# Engineering an antibody Fv against a Roadblock/LAMTOR2 protein

The target was an archaeal Roadblock/LAMTOR2 domain-containing protein: MIERGLQDIVALRGVASVLLVEEDGFVVYRTEPEDSDDTLTISKWLEMTRTVEAQATITLVMERGYVVLKPVARRTLMVSCERNVNLGAVRKVLDELDWAA

The starting antibody Fv was: VH: EVQLQESGPSLVKPSQTLSLTCSVTGDSVANASWSWIRKFPGNKLEYMGYINNFGTIRYHPSLKSRISITRDTSKNQYYLQLNSVTTEDTATYYCASKQLDVWGAGTTVTVSS VL: DIVLTQSPATLSVTPGDSVSLSCRASQSVIFELHWYQQKSHESPRLLIKYTNILESGIPSRFSGSGSGTDFTLSINSVETEDFGMYFCQQSRSFPRTFGGGTKLEIK

Structure prediction before any mutation:
């Protein structure tokens, strides 16, 4: 179930926000309030997922944390993390759950 | 182990600015997300706002015109500033992690002439 | 703003009793409902996150259930250290909001 997978990710210590978006950028689920820059950021991240191997998971390493981009069927899960997150735990939950319904 | 400790005045006069400090130990203030919460007399809790690890800030809409949350990585502290206080701002103020799994001890602030 | 209504306002029990505390949201919060305990002169303590996930270090006699707008905190066999205030809190919508609390007191 997609809801159970979302619950398992958001509950991990150090996960700051989660977005689930469709191919066109429509937001199916978000943890944080909408921001004026969201559309541009989502479009940029979606374009990144299209330039790599299909279904490949991308991890962006940033000064203050991480962003994990995981394609799930026709959607993309975007997980923003604090620097002290257990990234292995995040990746494990993402890999072990059936995100496609 | 992350620990949080509030500090600041216990008494502030109306129309003045309330300034509180949260000292963080056990992690860098810049590597995580932090919030301010207050508890009014009568057990009403209010989530005032947060600053996330990337520097994005969100404020409660009713406070947006007079609240400021900032951080200082060199001192490993983050701050609450609340301008133009009234007696209705009398509360116990808590610093906490954004997910509210770690809380400071709280500091009671009275706004009175 | 999403309003969280907790009931009852006060619950008087004997140690060993099992109890349920209710939290009802004015709009769906899906599963983004959390529970805190606050004893006199202490800061709140997170008990349950995201409806039913027990926070590390919290006794297994605490559990959570519900979805959408109706949520329950259950305490199986109340112990003397459990008396105090219990608050629900939602993180689905900004501003994040708390319920008015339920006081659990000794009968």
């Amino acid at each position: 179930m997609i809801e159970r997978g979302l619950q398992d990710i958001v509950a991990l210590r150090g996960v700051a926000s989660v977005l689930l978006v469709e191919e066109d950028g429509f937001v199916v689920y978000r943890t944080e309030p909408e921001d004026s820059d969201d559309t541009l950021t989502i479009s940029k991240w979606l374009e990144m997922t299209r330039t790599v191997e299909a279904q490949a998971t991308i991890t962006l390493v940033m000064e203050r944390g991480y962003v994990v981009l995981k394609p799930v069927a026709r959607r993309t899960l975007m997980v923003s993390c604090e620097r002290n997150v257990n990234l292995g735990a995040v990746r494990k939950v993402l890999d072990e759950l059936d995100w496609a319904a | 182990e992350v620990q949080l400790q509030e500090s600041g005045p216990s008494l502030v006069k109306p129309s003045q600015t309330l300034s509180l400090t949260c000292s963080v130990t056990g992690d860098s203030v810049a590597n995580a997300s932090w919030s301010w919460i207050r508890k009014f007399p009568g057990n009403k809790l209010e989530y005032m706002g947060y600053i996330n690890n990337f520097g994005t800030i969100r404020y409660h809409p009713s406070l947006k015109s007079r609240i400021s949350i900032t951080r200082d990585t060199s001192k490993n502290q983050y701050y609450l500033q609340l301008n133009s206080v009234t007696t209705e701002d009398t509360a116990t103020y808590y610093c906490a992690s954004k997910q509210l799994d770690v809380w400071g001890a709280g500091t009671t602030v009275t706004v009175s002439s | 703003d999403i309003v969280l209504t907790q009931s009852p306002a006060t619950l008087s029990v004997t140690p060993g009793d099992s109890v349920s505390l209710s939290c009802r949201a004015s709009q769906s919060v899906i599963f983004e409902l959390h529970w805190y305990q606050q004893k006199s002169h202490e800061s709140p303590r997170l008990l349950i996150k995201y409806t039913n996930i027990l926070e590390s270090g919290i006794p297994s006699r605490f559990s959570g259930s519900g979805s959408g707008t109706d949520f329950t905190l259950s305490i199986n066999s109340v112990e003397t250290e459990d008396f105090g205030m219990y608050f629900c809190q939602q993180s689905r919508s900004f501003p994040r909001t708390f319920g008015g609390g339920t006081k659990l007191e000794i009968k």

The site spanned a target helix (E3 to A11), the following stretch to A16, a strand and loop (Y29 to D35), and loops around R64 and E82. Numbering is sequential along each chain, not by an antibody scheme. All structures and outcomes here were predicted by computation, and none was tested experimentally.

1. Heavy-chain A32G was combined with light-chain R92I/F94T. A32 had grazed target E82, R92 had hydrogen-bonded to the target R30 backbone, and F94 had rested on target P33. The edits were predicted to weaken binding and were dropped. Threonine still reached P33, but isoleucine lost the hydrogen bond, a plausible cost.

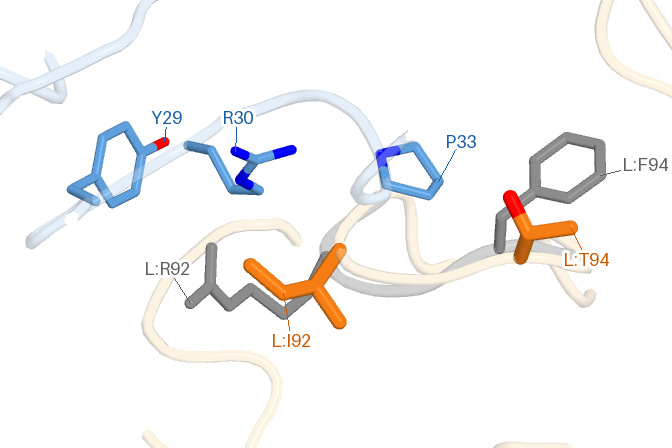
Light-chain R92I/F94T near target R30 and P33, with old side chains gray, new ones orange and target residues blue. The close-ups each come from a single predicted structure, whose polar contacts are dashed; the description keeps to bonds found in a majority of the models.

2. In heavy-chain S33H/N52Y/F54E, S33 had hydrogen-bonded to target E82, N52 had lacked a steady partner, and F54 had covered the target R64 loop. The variant was classed as enhancing predicted affinity and became the current lead. Histidine added packing against E82, while tyrosine lay against R64 and bonded to its backbone. These gains apparently outweighed the lost phenylalanine contacts.

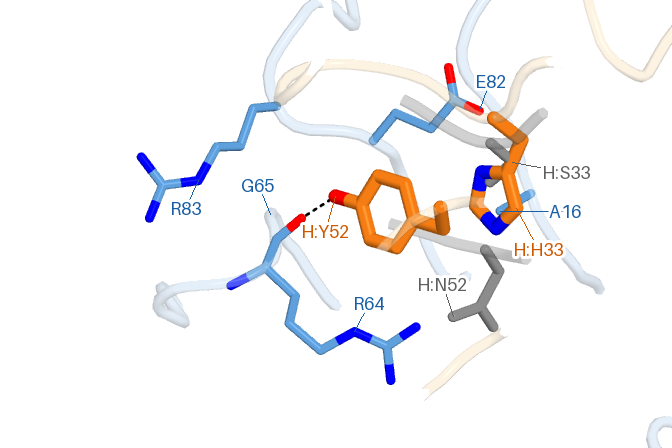
Heavy-chain S33H/N52Y near target R64 and E82.

3. Heavy-chain R58N/D101I accompanied light-chain N52T. R58 had formed salt bridges with target E32 and D35, D101 had paired with target R13, and N52 had bonded to target Q7. The variant was modelled as a worse binder than the current lead and was discarded. Only packing and glancing contacts remained at these positions, suggesting that complementary charges mattered.

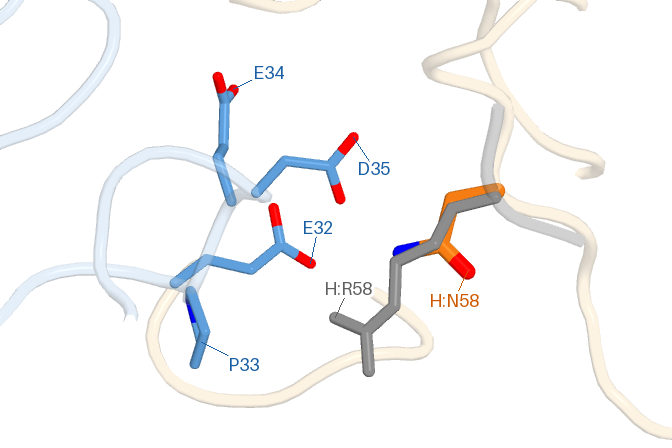
Heavy-chain R58N near target E32 and D35.

4. Heavy-chain N53Q/K98Y came with light-chain L54R. N53 had grazed target R64, K98 had only brushed target A16 and E32, and L54 had made no steady contact. The variant was expected to bind more readily and became the current lead. Glutamine hydrogen-bonded to the target backbone at E63, R64 and R83, tyrosine packed against A16, and arginine stayed clear. A closer heavy-chain fit probably helped.

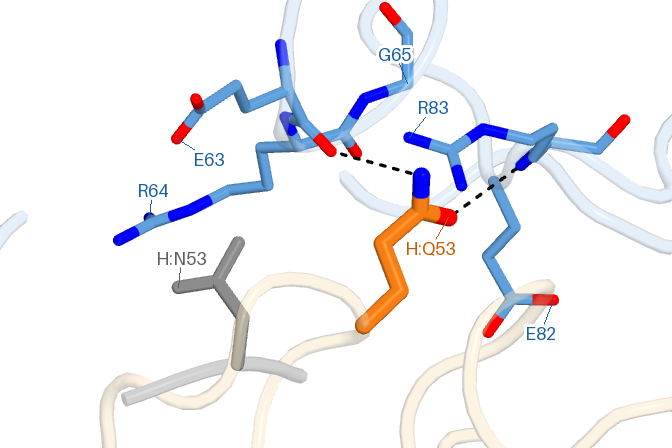
Heavy-chain N53Q near target E63, R64 and R83, with the designs superimposed.

5. Heavy-chain S28L joined light-chain T51A/E55D. In the current lead, T51 had skimmed target Q7 and the others had no steady partner. Predicted affinity stayed about level, and the edits were not kept. None of the replacements engaged the target, which probably explained the indifference.

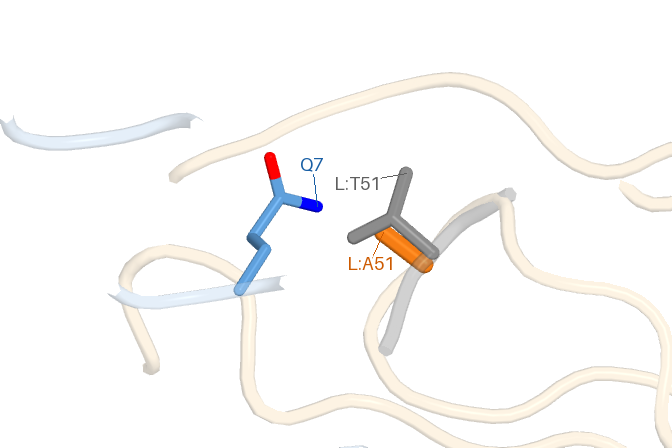
Light-chain T51A near target Q7.

6. In heavy-chain Y52E/T56E/R58A, Y52 and T56 had contacted target R64, while R58 had held target E32, P33 and D35. The modelled grip was far worse, and the current lead stood. No reliable arrangement emerged, but removing arginine and adding acids near an acidic loop may have been unfavorable.

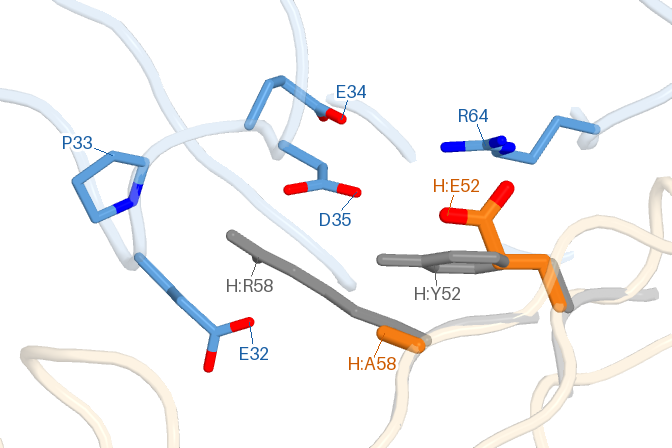
Heavy-chain Y52E/R58A near target E32, D35 and R64, with the designs superimposed.

7. In heavy-chain A30V/Y52T/Y98N, alanine had grazed target R83, and the tyrosines had packed against target R64 and A16, respectively. The edits were predicted to weaken binding and were dropped. T52 lost contact, while V30 and N98 only brushed the surface. The smaller side chains probably could not replace the aromatic packing.

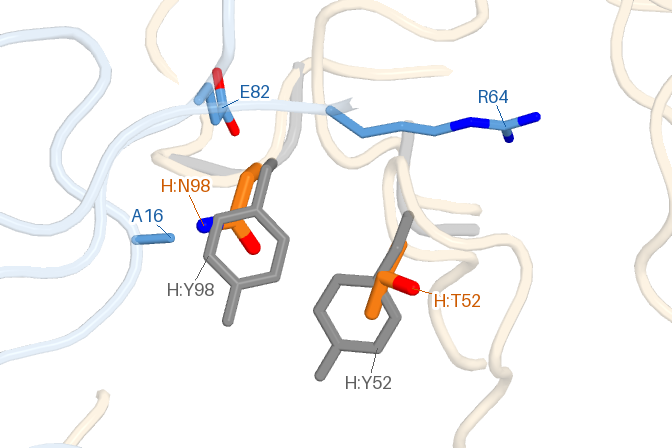
Heavy-chain Y52T/Y98N near target A16, R64 and E82.

8. Heavy-chain Y52N/Q53F accompanied light-chain E32D. Y52 had leaned on target R64, Q53 had bonded to nearby target backbone, and light-chain E32 to target Y29. The variant was classed as sharply reducing predicted affinity and was discarded. Aspartate kept its bond, so the likelier costs were N52 losing contact and phenylalanine packing without hydrogen bonds.

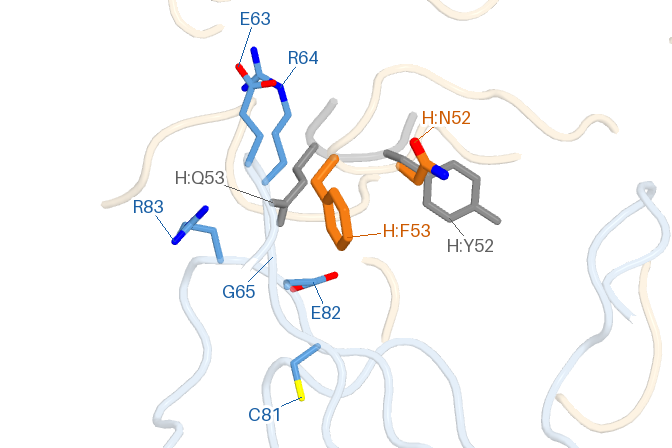
Heavy-chain Y52N/Q53F near target R64 and E82.

9. Heavy-chain Y50K joined light-chain F31L/K49Y. Y50 had bonded to target E32, F31 had nestled against the target helix and Y29, and K49 had bonded to the target A11 backbone. The variant was modelled as a far worse binder than the current lead, which stayed. Its placement was too uncertain for contacts to explain why.

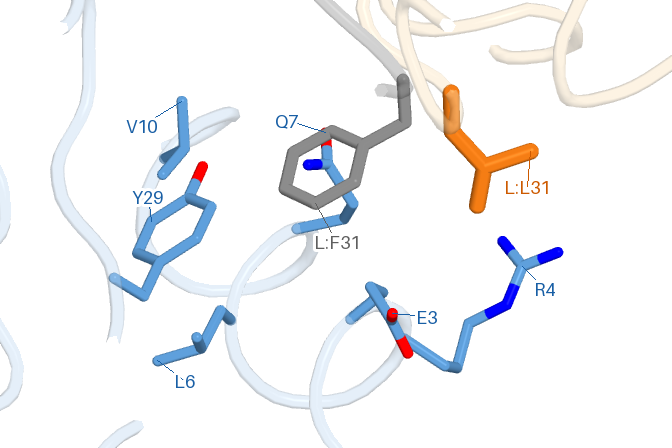
Light-chain F31L near target L6, Q7 and Y29.

10. In heavy-chain H33N/Q53N/E54Y, H33 had contacted target E82, Q53 had bonded to both neighboring target loops, and E54 had paired with target R64. The variant was expected to bind much less readily and was dropped. N33 kept its contacts, but N53 lost the backbone bonds and tyrosine lost the salt bridge. Together, the edits apparently unsettled the fit around R64.

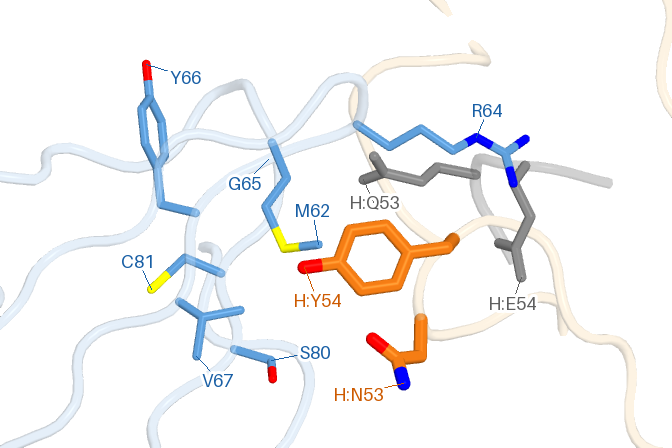
Heavy-chain Q53N/E54Y near target R64 and S80, with the designs superimposed.

11. Heavy-chain Q53D/E54R came with light-chain R92Y. Q53 and E54 had held the target R64 loop, and R92 the target R30 backbone. Predicted affinity fell steeply, and the current lead stood. Aspartate took over the R64 salt bridge, but R54 and Y92 found no steady partner. Lost backbone bonds and repulsion between arginines were plausible causes.

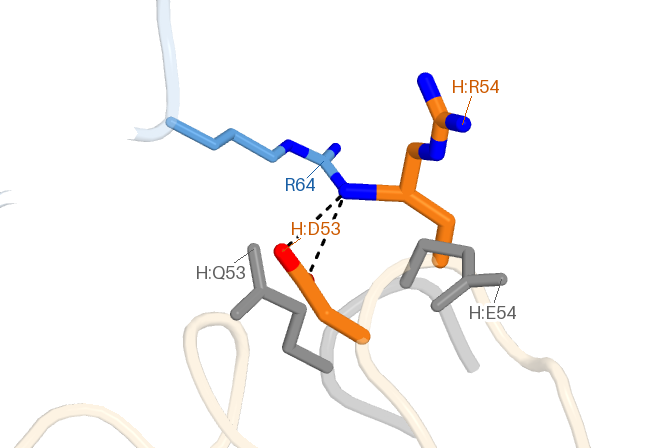
Heavy-chain Q53D/E54R near target R64, with the designs superimposed.

12. Heavy-chain Y52D/Q99V accompanied light-chain K49W. Y52 had rested on target R64, Q99 had bonded to the target backbone at G14 and V15, and K49 at A11. The modelled grip was far worse, and the edits were discarded. Aspartate grazed R64, valine lost contact, and tryptophan merely packed against A11. The exposed backbone probably needed polar partners.

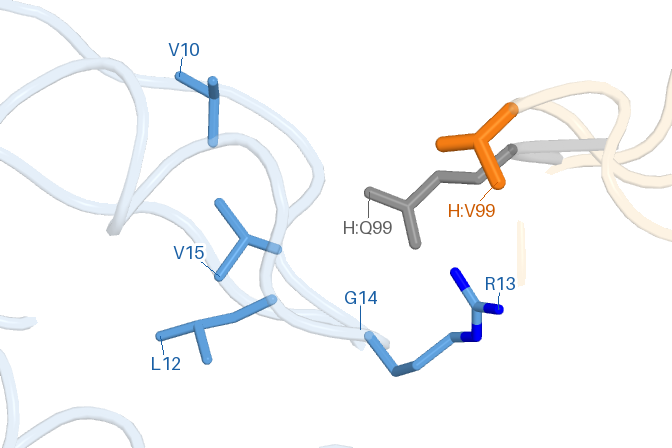
Heavy-chain Q99V near target G14 and V15.

13. In heavy-chain D27L/N31Y/Y52D, D27 had bonded to target N84, N31 had paired backbone to backbone with target R83 and N84, and Y52 had covered target R64. The edits were predicted to weaken binding greatly and were dropped. Leucine packed against N84 and tyrosine bonded to R83, but the backbone pairing vanished and D52 disengaged, probably outweighing those contacts.

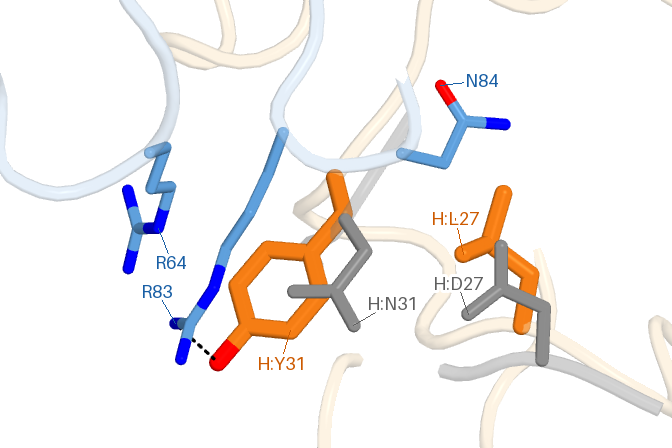
Heavy-chain D27L/N31Y near target R83 and N84.

14. Heavy-chain R58Y joined light-chain I30N/S91A. R58 had paired with target E32, which S91 had grazed, and I30 had packed against target Y29. The variant was classed as sharply reducing predicted affinity and was discarded. Without a dependable model of the complex, lost charge pairing and hydrophobic packing remained only possible explanations.

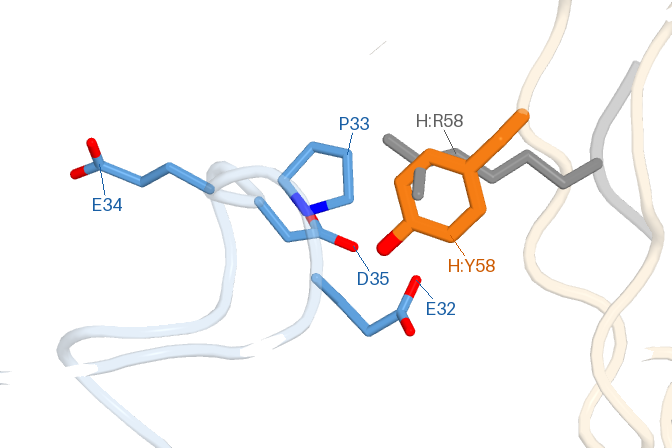
Heavy-chain R58Y near target E32, P33 and D35.

15. Heavy-chain H33R/E54D accompanied light-chain F31L. H33 had contacted target E82, E54 target R64, and F31 the target helix and Y29. The variant was modelled as a far worse binder than the current lead, which stayed. Arginine gained a salt bridge to target E34 and aspartate kept R64, but leucine reached only target Q7. Reduced packing likely contributed, alongside backbone bonds lost by heavy-chain Q53.

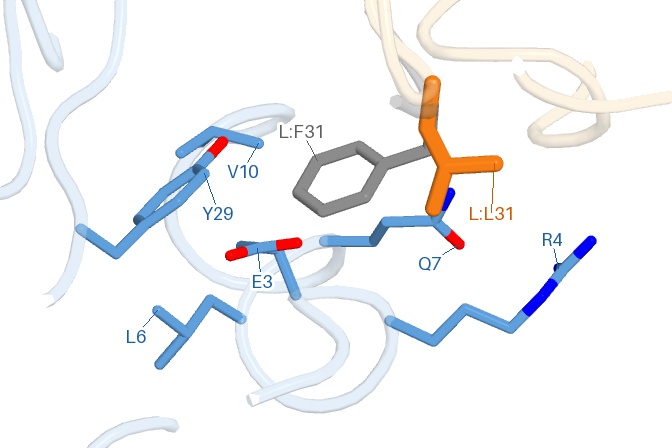
Light-chain F31L near target E3, L6, Q7 and Y29.

16. Heavy-chain N31Y came with light-chain K49H/S93F. N31 had bonded to the target backbone at R83 and N84, K49 at A11, and S93 had brushed target E32. The variant was expected to bind much less readily and was dropped. Tyrosine held R83 but not N84, histidine only grazed A11, and phenylalanine skimmed target P33. Lost backbone bonds again offered a likely reason.

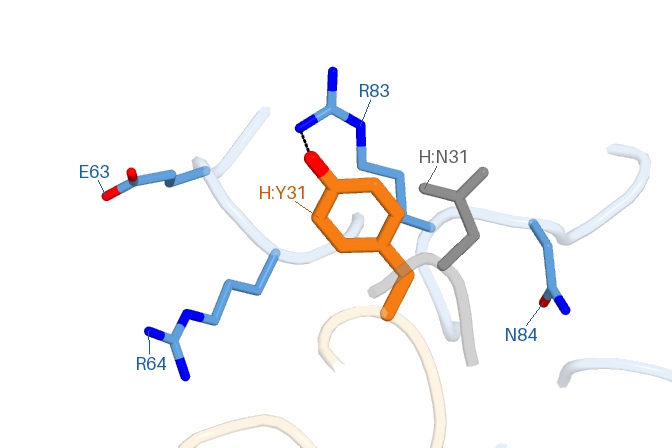
Heavy-chain N31Y near target R83 and N84.

17. In heavy-chain N31P/A32L/Y50K, N31 had paired with target R83 and N84, A32 had grazed that loop, and Y50 had bonded to target E32. Predicted affinity fell steeply, and the current lead stood. Leucine gained packing and lysine a salt bridge, but hydrogen bonds along target E82 to N84 disappeared. Proline, rigid and lacking a backbone NH, may have disrupted the pairing.

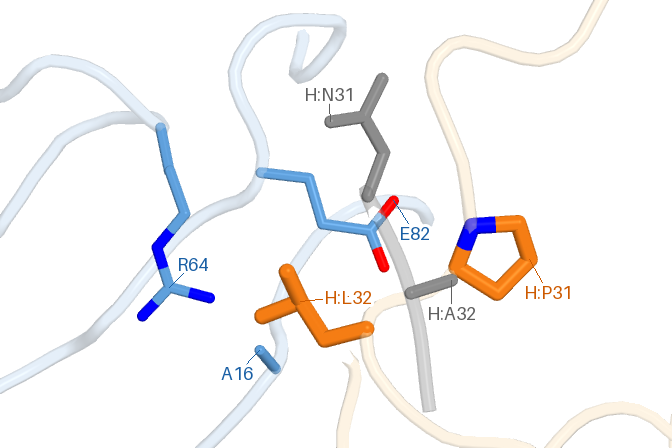
Heavy-chain N31P/A32L near target A16 and E82, with the designs superimposed.

18. Heavy-chain Q53N joined light-chain Y50V/I53S. Q53 had bonded to the target backbone at E63, R64 and R83, while Y50 and I53 had lain along the target helix. The modelled grip improved, and this variant became the current lead. Valine added packing against target Q7, serine grazed target A11, and light-chain F31 reached target V10, suggesting a snugger fit. Unlike in round 10, N53 kept the E63 and R64 bonds, so its effect apparently depended on its neighbors.

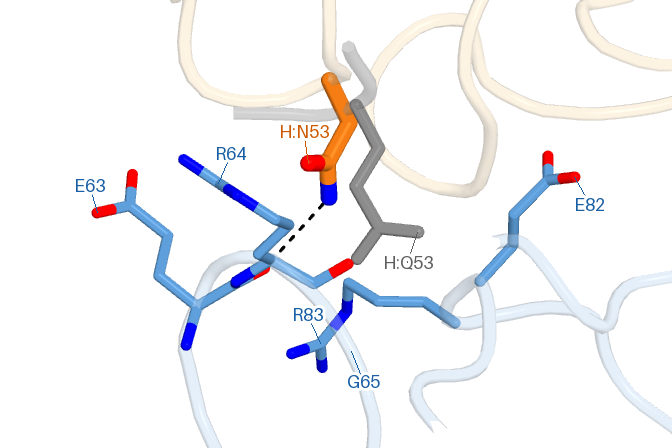
Heavy-chain Q53N near target E63, R64 and R83.

The best design came from round 18 and was predicted to bind far better than the start. It carried heavy-chain S33H/N52Y/F54E/K98Y and light-chain Y50V/I53S/L54R, with heavy-chain position 53 restored to asparagine.

Its sequence was: VH: EVQLQESGPSLVKPSQTLSLTCSVTGDSVANAHWSWIRKFPGNKLEYMGYIYNEGTIRYHPSLKSRISITRDTSKNQYYLQLNSVTTEDTATYYCASYQLDVWGAGTTVTVSS VL: DIVLTQSPATLSVTPGDSVSLSCRASQSVIFELHWYQQKSHESPRLLIKVTNSRESGIPSRFSGSGSGTDFTLSINSVETEDFGMYFCQQSRSFPRTFGGGTKLEIK

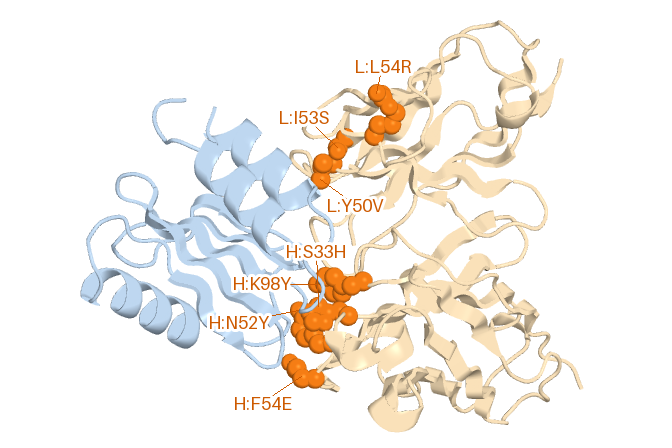
The final complex, with the target pale blue, the binder pale orange and side chains differing from the start as orange spheres.

Because edits came in groups, individual preferences remained inferences. Around target R64, the predictions favored an aromatic heavy-chain Y52, an amide at 53 and an acid at 54. They also favored heavy-chain H33 against target E82, Y98 against target A16, positive R58 beside target E32 and D35, and negative D101 opposite target R13. Along the target helix, they favored aromatic light-chain F31 and accommodated a compact V50.

Exposed target backbone was best served by hydrogen bonds from heavy-chain N31 and Q99 and light-chain K49 and R92. The predictions disfavored sets that put hydrophobic or aromatic residues at those positions, removed the charge of heavy-chain R58, or replaced the rings of heavy-chain Y52 and light-chain F31.